# Mutating a minibinder against a bacterial ACT domain-containing protein

The target is a bacterial ACT domain-containing protein, possibly just one domain of it. Its binding site consists mainly of β-strands and loops, with a helix contributing at one side. The binder is a 63-residue miniprotein.

Target sequence: MNGETDLATLLKNMQPSCDRRMFVFCSIDETRYKQLKIVPMGIFRETEGITIIASQEDADLEALPYSDIWALITLTVHSSLTAIGFLAAVTQKLAAAGISVNAISAYYHDHLFIPWNDRDRALNLLMDLRNGISPSFPLW

Starting binder: MILIGIITQNKKGEFAVDYVEAINVYDLPKIDKAMDRDFKKYTKKYAKEGITVRGVNALQVPN

Modelled complex:
């Protein structure tokens, strides 16, 4: 399905939304995976193993180890795969402020995993970008 | 909803994720069945194009 391709329009119309839950990434093997009683937020099956994304609450219920806590911010504008520079502009704005980003470009929306403690600052920067505050970096 | 993606590596060695299905099922055995079905289907499909499937993911996204 084609989405919006104009970068300025995407930036102006995006509506960042922060999930209230804390999320963690856990590396597990097949045996442990088959014992899960939760449905993870994300499941990544690769040749090297299985990574899941779960709420901190679910990971604790499963006694799964993790180190970092992440917030999930969803950009609620429908970008197409041909939208040049949208996700790059977003991630570069956050990176310039020293905020780590794990970005997932899904079929309908882009999703960002941001360090939990940076979530409010990240939302503010995204709102600045949406409101057309003139950044000094090039639009890609 | 749940998005199912296929992790691919092209002839140049570059990785990508191709999201191939969206389902509204909150049941891990059913999600696993869909992941397995898509993994097998797209492994065969992409092999014809010289593209290697390296994995499969499932991601819960807001409705």
């Amino acid at each position: 399905m084609n989405g919006e391709t104009d970068l300025a329009t995407l930036l102006k119309n995006m509506q960042p939304s922060c999930d209230r839950r804390m999320f963690v990434f856990c590396s597990i093997d097949e045996t442990r995976y088959k014992q899960l009683k939760i449905v993870p937020m994300g499941i990544f099956r690769e040749t090297e193993g299985i990574t899941i994304i779960a709420s901190q609450e679910d990971a604790d219920l499963e006694a799964l180890p993790y180190s970092d806590i992440w917030a999930l911010i969803t950009l609620t504008v429908h970008s197409s795969l041909t939208a040049i520079g949208f996700l790059a502009a977003v991630t570069q704005k956050l990176a310039a402020a020293g905020i780590s980003v794990n970005a997932i470009s899904a079929y309908y929306h882009d999703h960002l995993f941001i360090p939990w403690n940076d979530r409010d600052r990240a939302l503010n920067l995204l709102m600045d970008l949406r409101n057309g505050i003139s950044p000094s970096f090039p639009l890609w | 909803m749940i998005l199912i993606g296929i992790i691919t590596q092209n002839k140049k060695g570059e990785f990508a994720v191709d999201y191939v299905e969206a389902i509204n099922v909150y049941d891990l055995p059913k999600i696993d069945k869909a992941m397995d079905r898509d993994f097998k289907k797209y492994t065969k499909k992409y092999a014809k194009e010289g593209i290697t499937v390296r994995g499969v993911n499932a991601l819960q996204v807001p409705n």

Every structure and binding outcome here comes from computation, with no experimental measurement behind it.

The binder's third strand pairs with a target strand: V56, A58 and Q60 make backbone hydrogen bonds to target R45, I43 and M41, respectively. The binder's helix meets target Y33, P40, I43 and R45, while its first two strands reach the target loop from A106 to Y108.

All mutations are in the binder. Each variant is built on and compared with the running best, initially the starting design.

## L3->M and V56->Q

L3, in the first strand, rests against target A106 and Y107, and V56 against target R45. Predicted binding is essentially unchanged by the pair. M3 keeps only Y107, and Q56 keeps only its backbone bond to R45, suggesting that the lost packing matters little. Neither mutation is kept.

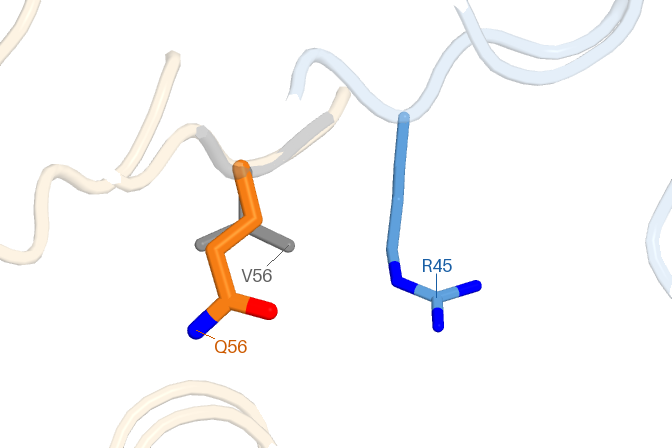
V56->Q beside target R45, with the old side chain in gray, the new one in orange and the target in blue. Each close-up shows one of several predicted models, with close polar atoms joined by dashes; the description keeps to bonds found in a majority of the models.

## E49->K

E49, in the helix, has no lasting contact with the target. The charge reversal is predicted to be tolerated, without benefit. K49 also stays clear of the target, which probably explains the indifference, and the running best stands.

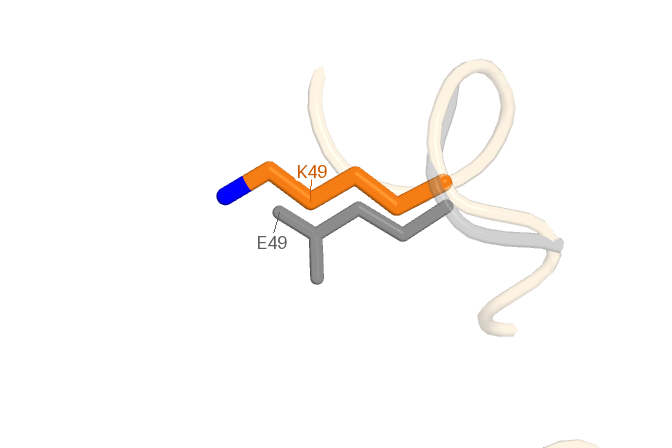
E49->K, with no target residue near enough to show.

## D27->I and A58->F

Loop residue D27 grazes target V39, while A58 both packs against and pairs with target I43. Predicted affinity is far lower, and the variant is dropped. It cannot be placed reliably on the target, so its contacts are unknown. A bulky ring might obstruct strand pairing, though either mutation could be responsible.

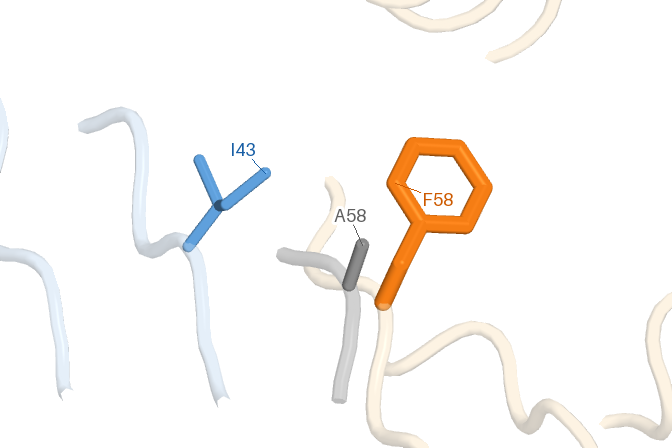
A58->F near target I43, with the variant overlaid on the earlier design's pose.

## D27->K

D27, at the edge of target V39, now changes alone. Predicted affinity stays about level. K27 makes no persistent contact, so the sign of this charge seems unimportant here. The running best retains D27.

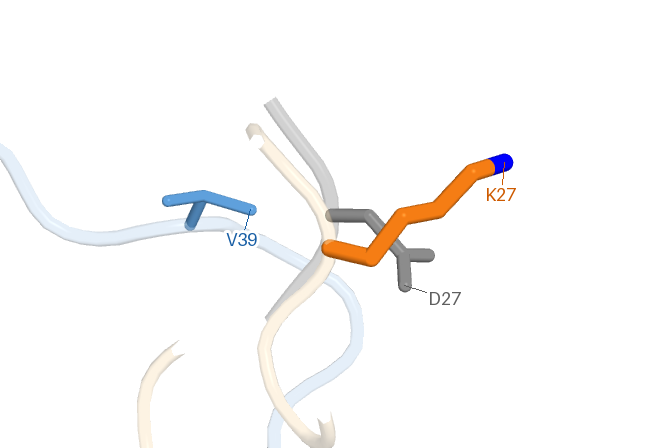
D27->K next to target V39.

## I31->A and N57->P

I31, in the helix, lightly brushes target V39 and I43, and N57, in the third strand, lies against target F44. The pair is predicted to be severely damaging and is discarded. No dependable binding arrangement emerges. Proline lacks an amide hydrogen and fits β-strands poorly, so it may distort the pairing strand, while trimming I31 could loosen the binder's own packing.

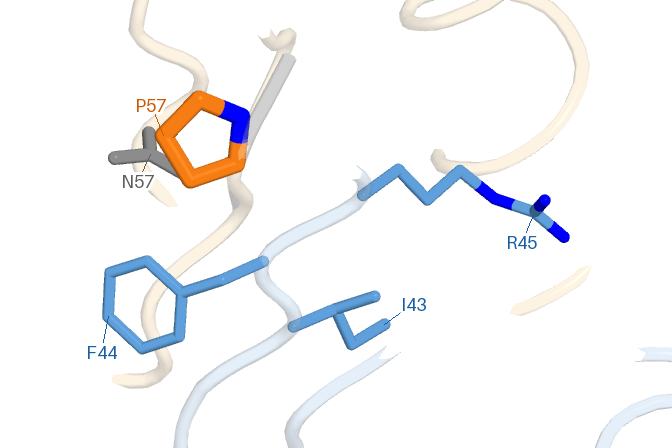
N57->P superimposed on the earlier design's pose, with target I43, F44 and R45.

## L28->M and V56->F

L28, in the helix, contacts target P40, and V56 pairs with and leans on target R45. Predicted binding is weaker, so both original residues stay. The variant's position on the target is uncertain, leaving no contacts to explain the loss.

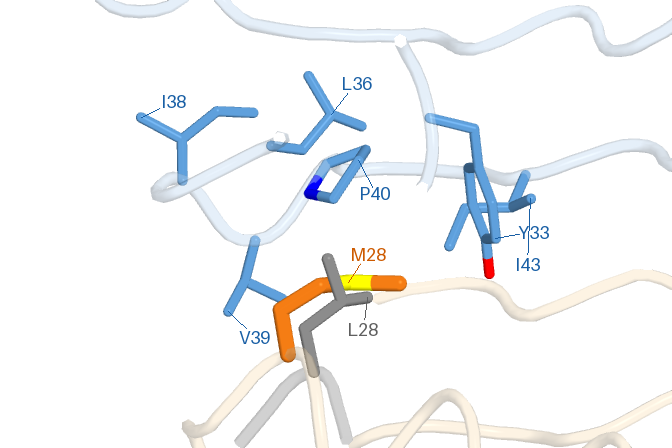
L28->M among target Y33, L36, I38, V39, P40 and I43.

## N57->V

N57 presents a polar amide to the ring of target F44. With valine there, predicted binding is much stronger. V57 touches the same residue, but its nonpolar surface probably suits the ring better, and its β-branched shape favors a strand. This variant becomes the running best.

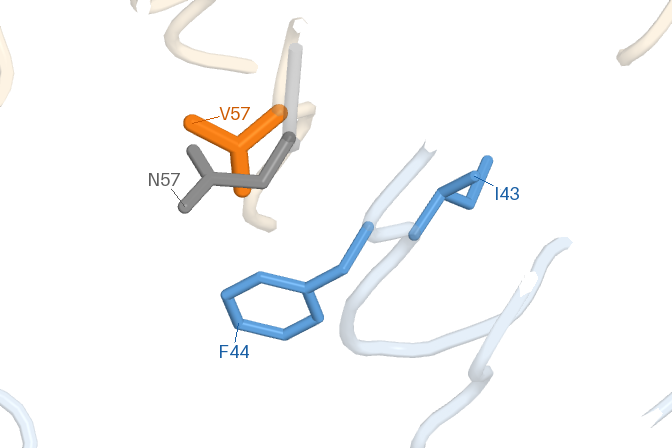
N57->V alongside target I43 and F44.

## V57->Y and A58->F

V57 and A58 sit against target F44 and I43, respectively. Making both aromatic is predicted to impair binding. Y57 still meets F44, and F58 keeps the I43 interactions while adding target V39, P40 and G42, but binder M35 loses target R45. The rings may wedge the helix away, a reminder that extra contacts need not mean a better fit. Neither is retained.

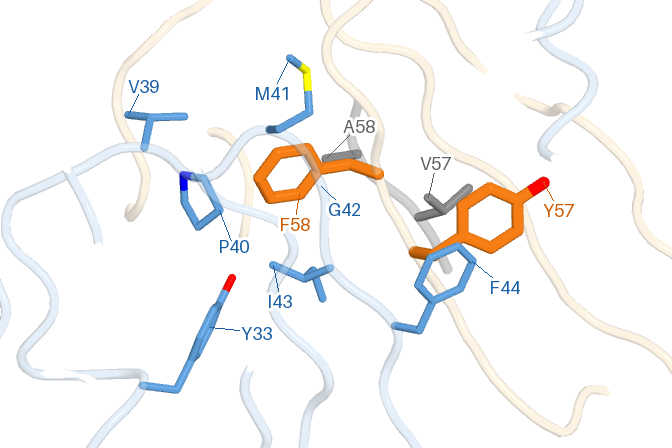
V57->Y and A58->F with target Y33 and the stretch from V39 to F44.

## D32->E and V57->F

D32, in the helix, touches and hydrogen-bonds to target Y33, and V57 contacts target F44. This variant has much lower predicted affinity and is set aside. E32 holds Y33 and adds a salt bridge to target R45, and F57 stays on F44. However, binder L28 loses the contact it has with Y33 in the running best. The larger side chains may shift the helix at a cost the salt bridge cannot repay.

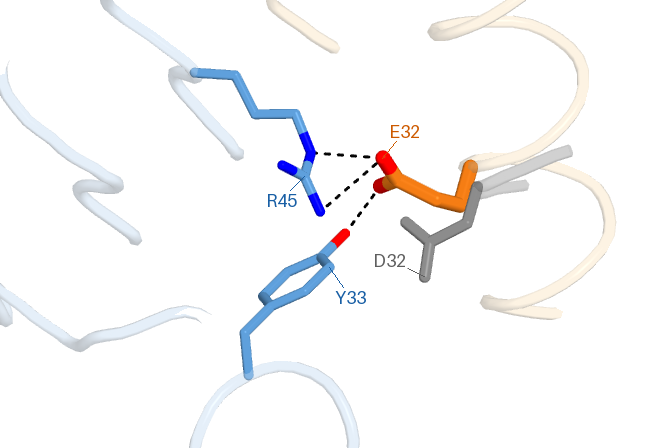
D32->E with target Y33 and R45.

## L28->D and A58->M

L28 now nestles among target Y33, L36 and P40, while A58 pairs with target I43. Predicted binding is far weaker, and the running best stands. The model finds no convincing placement. Putting a carboxylate in a hydrophobic patch is likely costly, and methionine may crowd the paired strands, but the two effects cannot be separated.

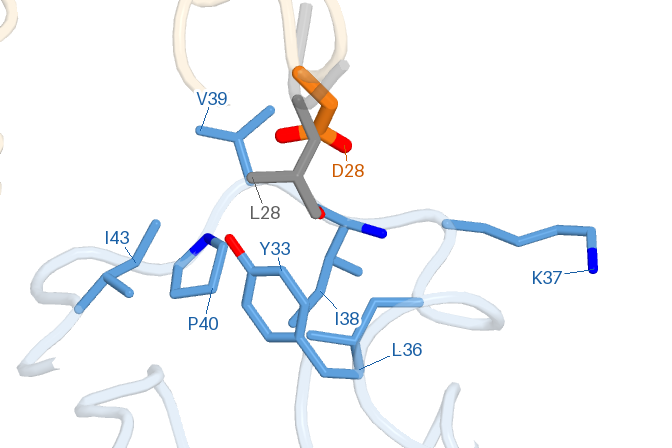
L28->D overlaid on the earlier design's pose, near target residues including Y33, L36 and P40.

## Y19->W and V61->T

Y19, in the second strand, lies against target A106, whereas V61, in the third, has no stable partner. Together the mutations are predicted to improve binding. W19 hydrogen-bonds to the backbone of target S105 and covers A106 and Y107, and the T61 hydroxyl bonds to target H111. These additions apparently outweigh binder L59 losing touch with target F44, though neither can be credited alone. Both enter the running best.

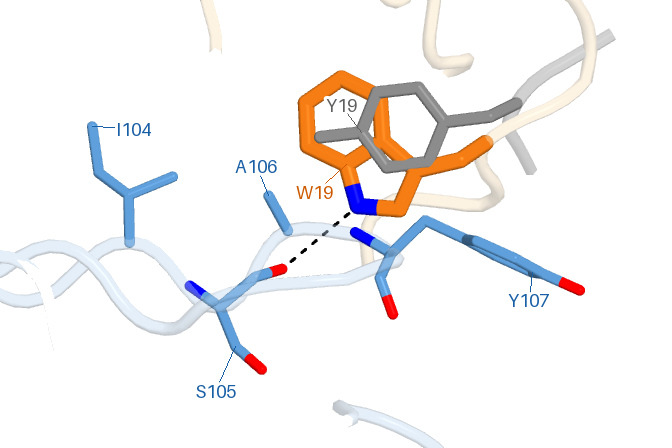
Y19->W beside target I104, S105, A106 and Y107.

## A58->L and N63->T

A58 sits against target I43, and the terminal N63 just reaches target H109. The combination is predicted to be highly damaging and is not kept. L58 preserves the I43 interactions and adds target G42, while T63 finds no regular partner. In the binder's helix, I31 gains target V39, but L28 loses target Y33 and M35 loses target R45. Bulk at position 58 again seems to displace the helix.

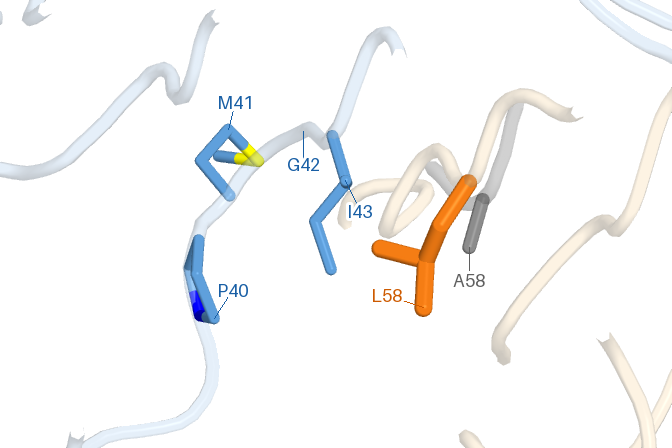
A58->L with target P40, M41, G42 and I43.

## A58->L and L59->R

A58 pairs with target I43, and its neighbor L59 makes glancing contacts with target M41, G42, I104, A106 and H111. Predicted affinity drops sharply, and the variant is discarded. Its binding geometry is unresolved, but a charge on this largely nonpolar surface could compound crowding at position 58.

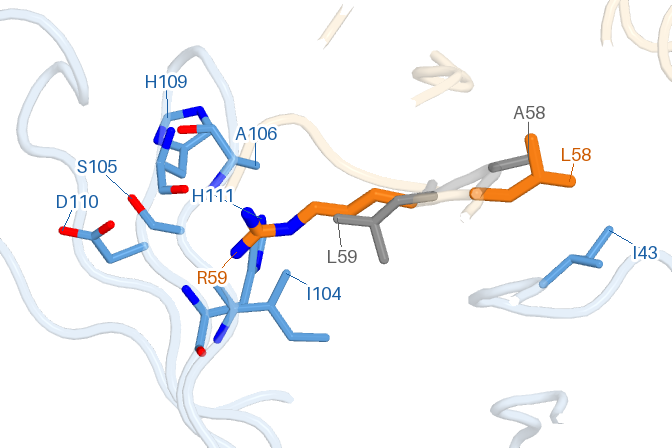
A58->L and L59->R superimposed on the earlier design's pose, with target residues including I43, I104, A106 and H111.

## D27->E

D27, which skims target V39, is lengthened by one methylene group. This is predicted to impair binding greatly, so D27 stays. E27 has no consistent target contact, and binder W19 gains one with target I104. The contacts do not account for so large a loss.

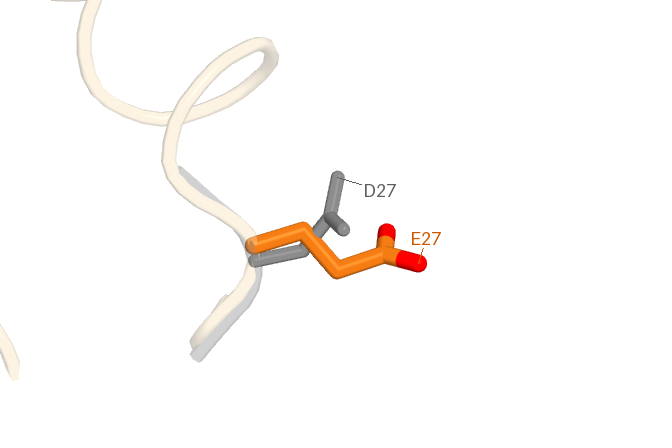
D27->E, with no target residue close enough to draw.

## L28->F and T61->L

L28 occupies the patch formed by target Y33, L36 and P40, and T61 hydrogen-bonds to target H111. The result is much weaker predicted binding, and neither mutation is adopted. The modelled complex is too uncertain to read contacts from. Leucine cannot supply threonine's side-chain hydrogen bond, and a rigid ring may fit the patch poorly.

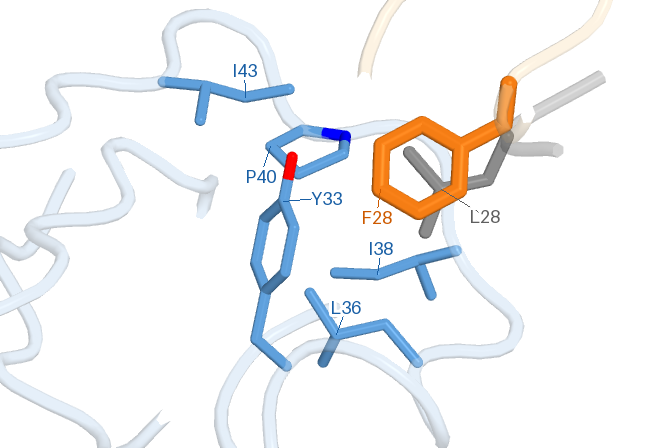
L28->F among target Y33, L36, I38, P40 and I43.

## V57->A and N63->K

V57 rests on target F44, and N63 is at the fringe of target H109. The pair is predicted to be advantageous and joins the running best. A57 still meets F44, and K63 only brushes H109. Binder I7 now also reaches F44, and binder P62 gains a backbone hydrogen bond with H109. Alanine may let the binder's sheet settle closer, although the lysine could contribute too.

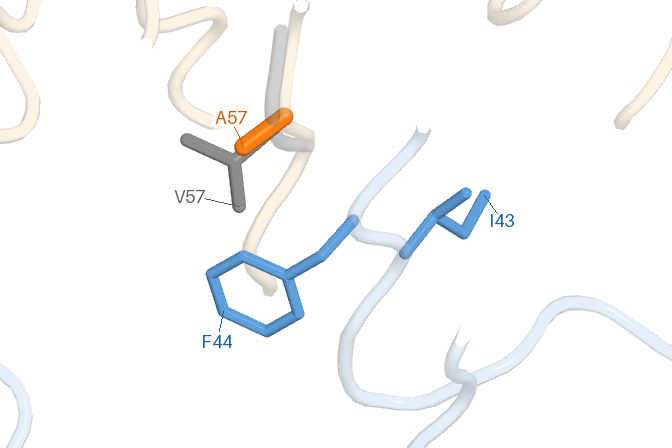
V57->A next to target I43 and F44.

## The design with Y19->W, N57->A, V61->T and N63->K

This last variant is the best overall. Its predicted affinity is far higher than the starting design's, and its interface is modelled with confidence.

Final binder: MILIGIITQNKKGEFAVDWVEAINVYDLPKIDKAMDRDFKKYTKKYAKEGITVRGVAALQTPK

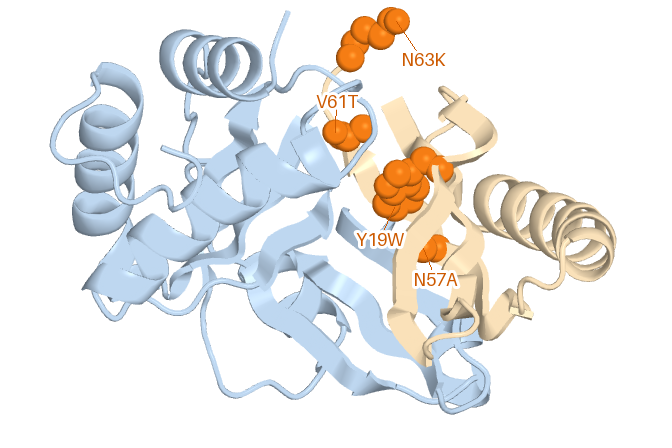
The whole final complex, with the target in pale blue, the binder in pale orange and side chains that differ from the start as orange spheres.

## What this target wants from a binder

The predictions favor an undistorted strand in which binder positions 56, 58 and 60 pair with target R45, I43 and M41. Position 57 does best with a small nonpolar side chain, valine or alanine, against target F44. Position 58 appears to need to stay small: every variant enlarging that alanine has weaker predicted binding, though each carries a second mutation.

On the helix, the favored designs keep L28 in the hydrophobic patch of target Y33, L36 and P40, D32 bonded to target Y33, and M35 against target I43 and R45. Elsewhere they keep nonpolar L59 by target I104 and combine tryptophan at 19, reaching target S105 and A106, with threonine at 61, bonding to target H111.

On the evidence of paired mutations, the predictions argue against proline or aromatic rings at 57, replacing L28, and arginine at 59. They also disfavor glutamate at 27, for no evident reason. Above all, they favor a close fit of strand and helix together over bulky side chains that gain local contacts while the helix loses its own.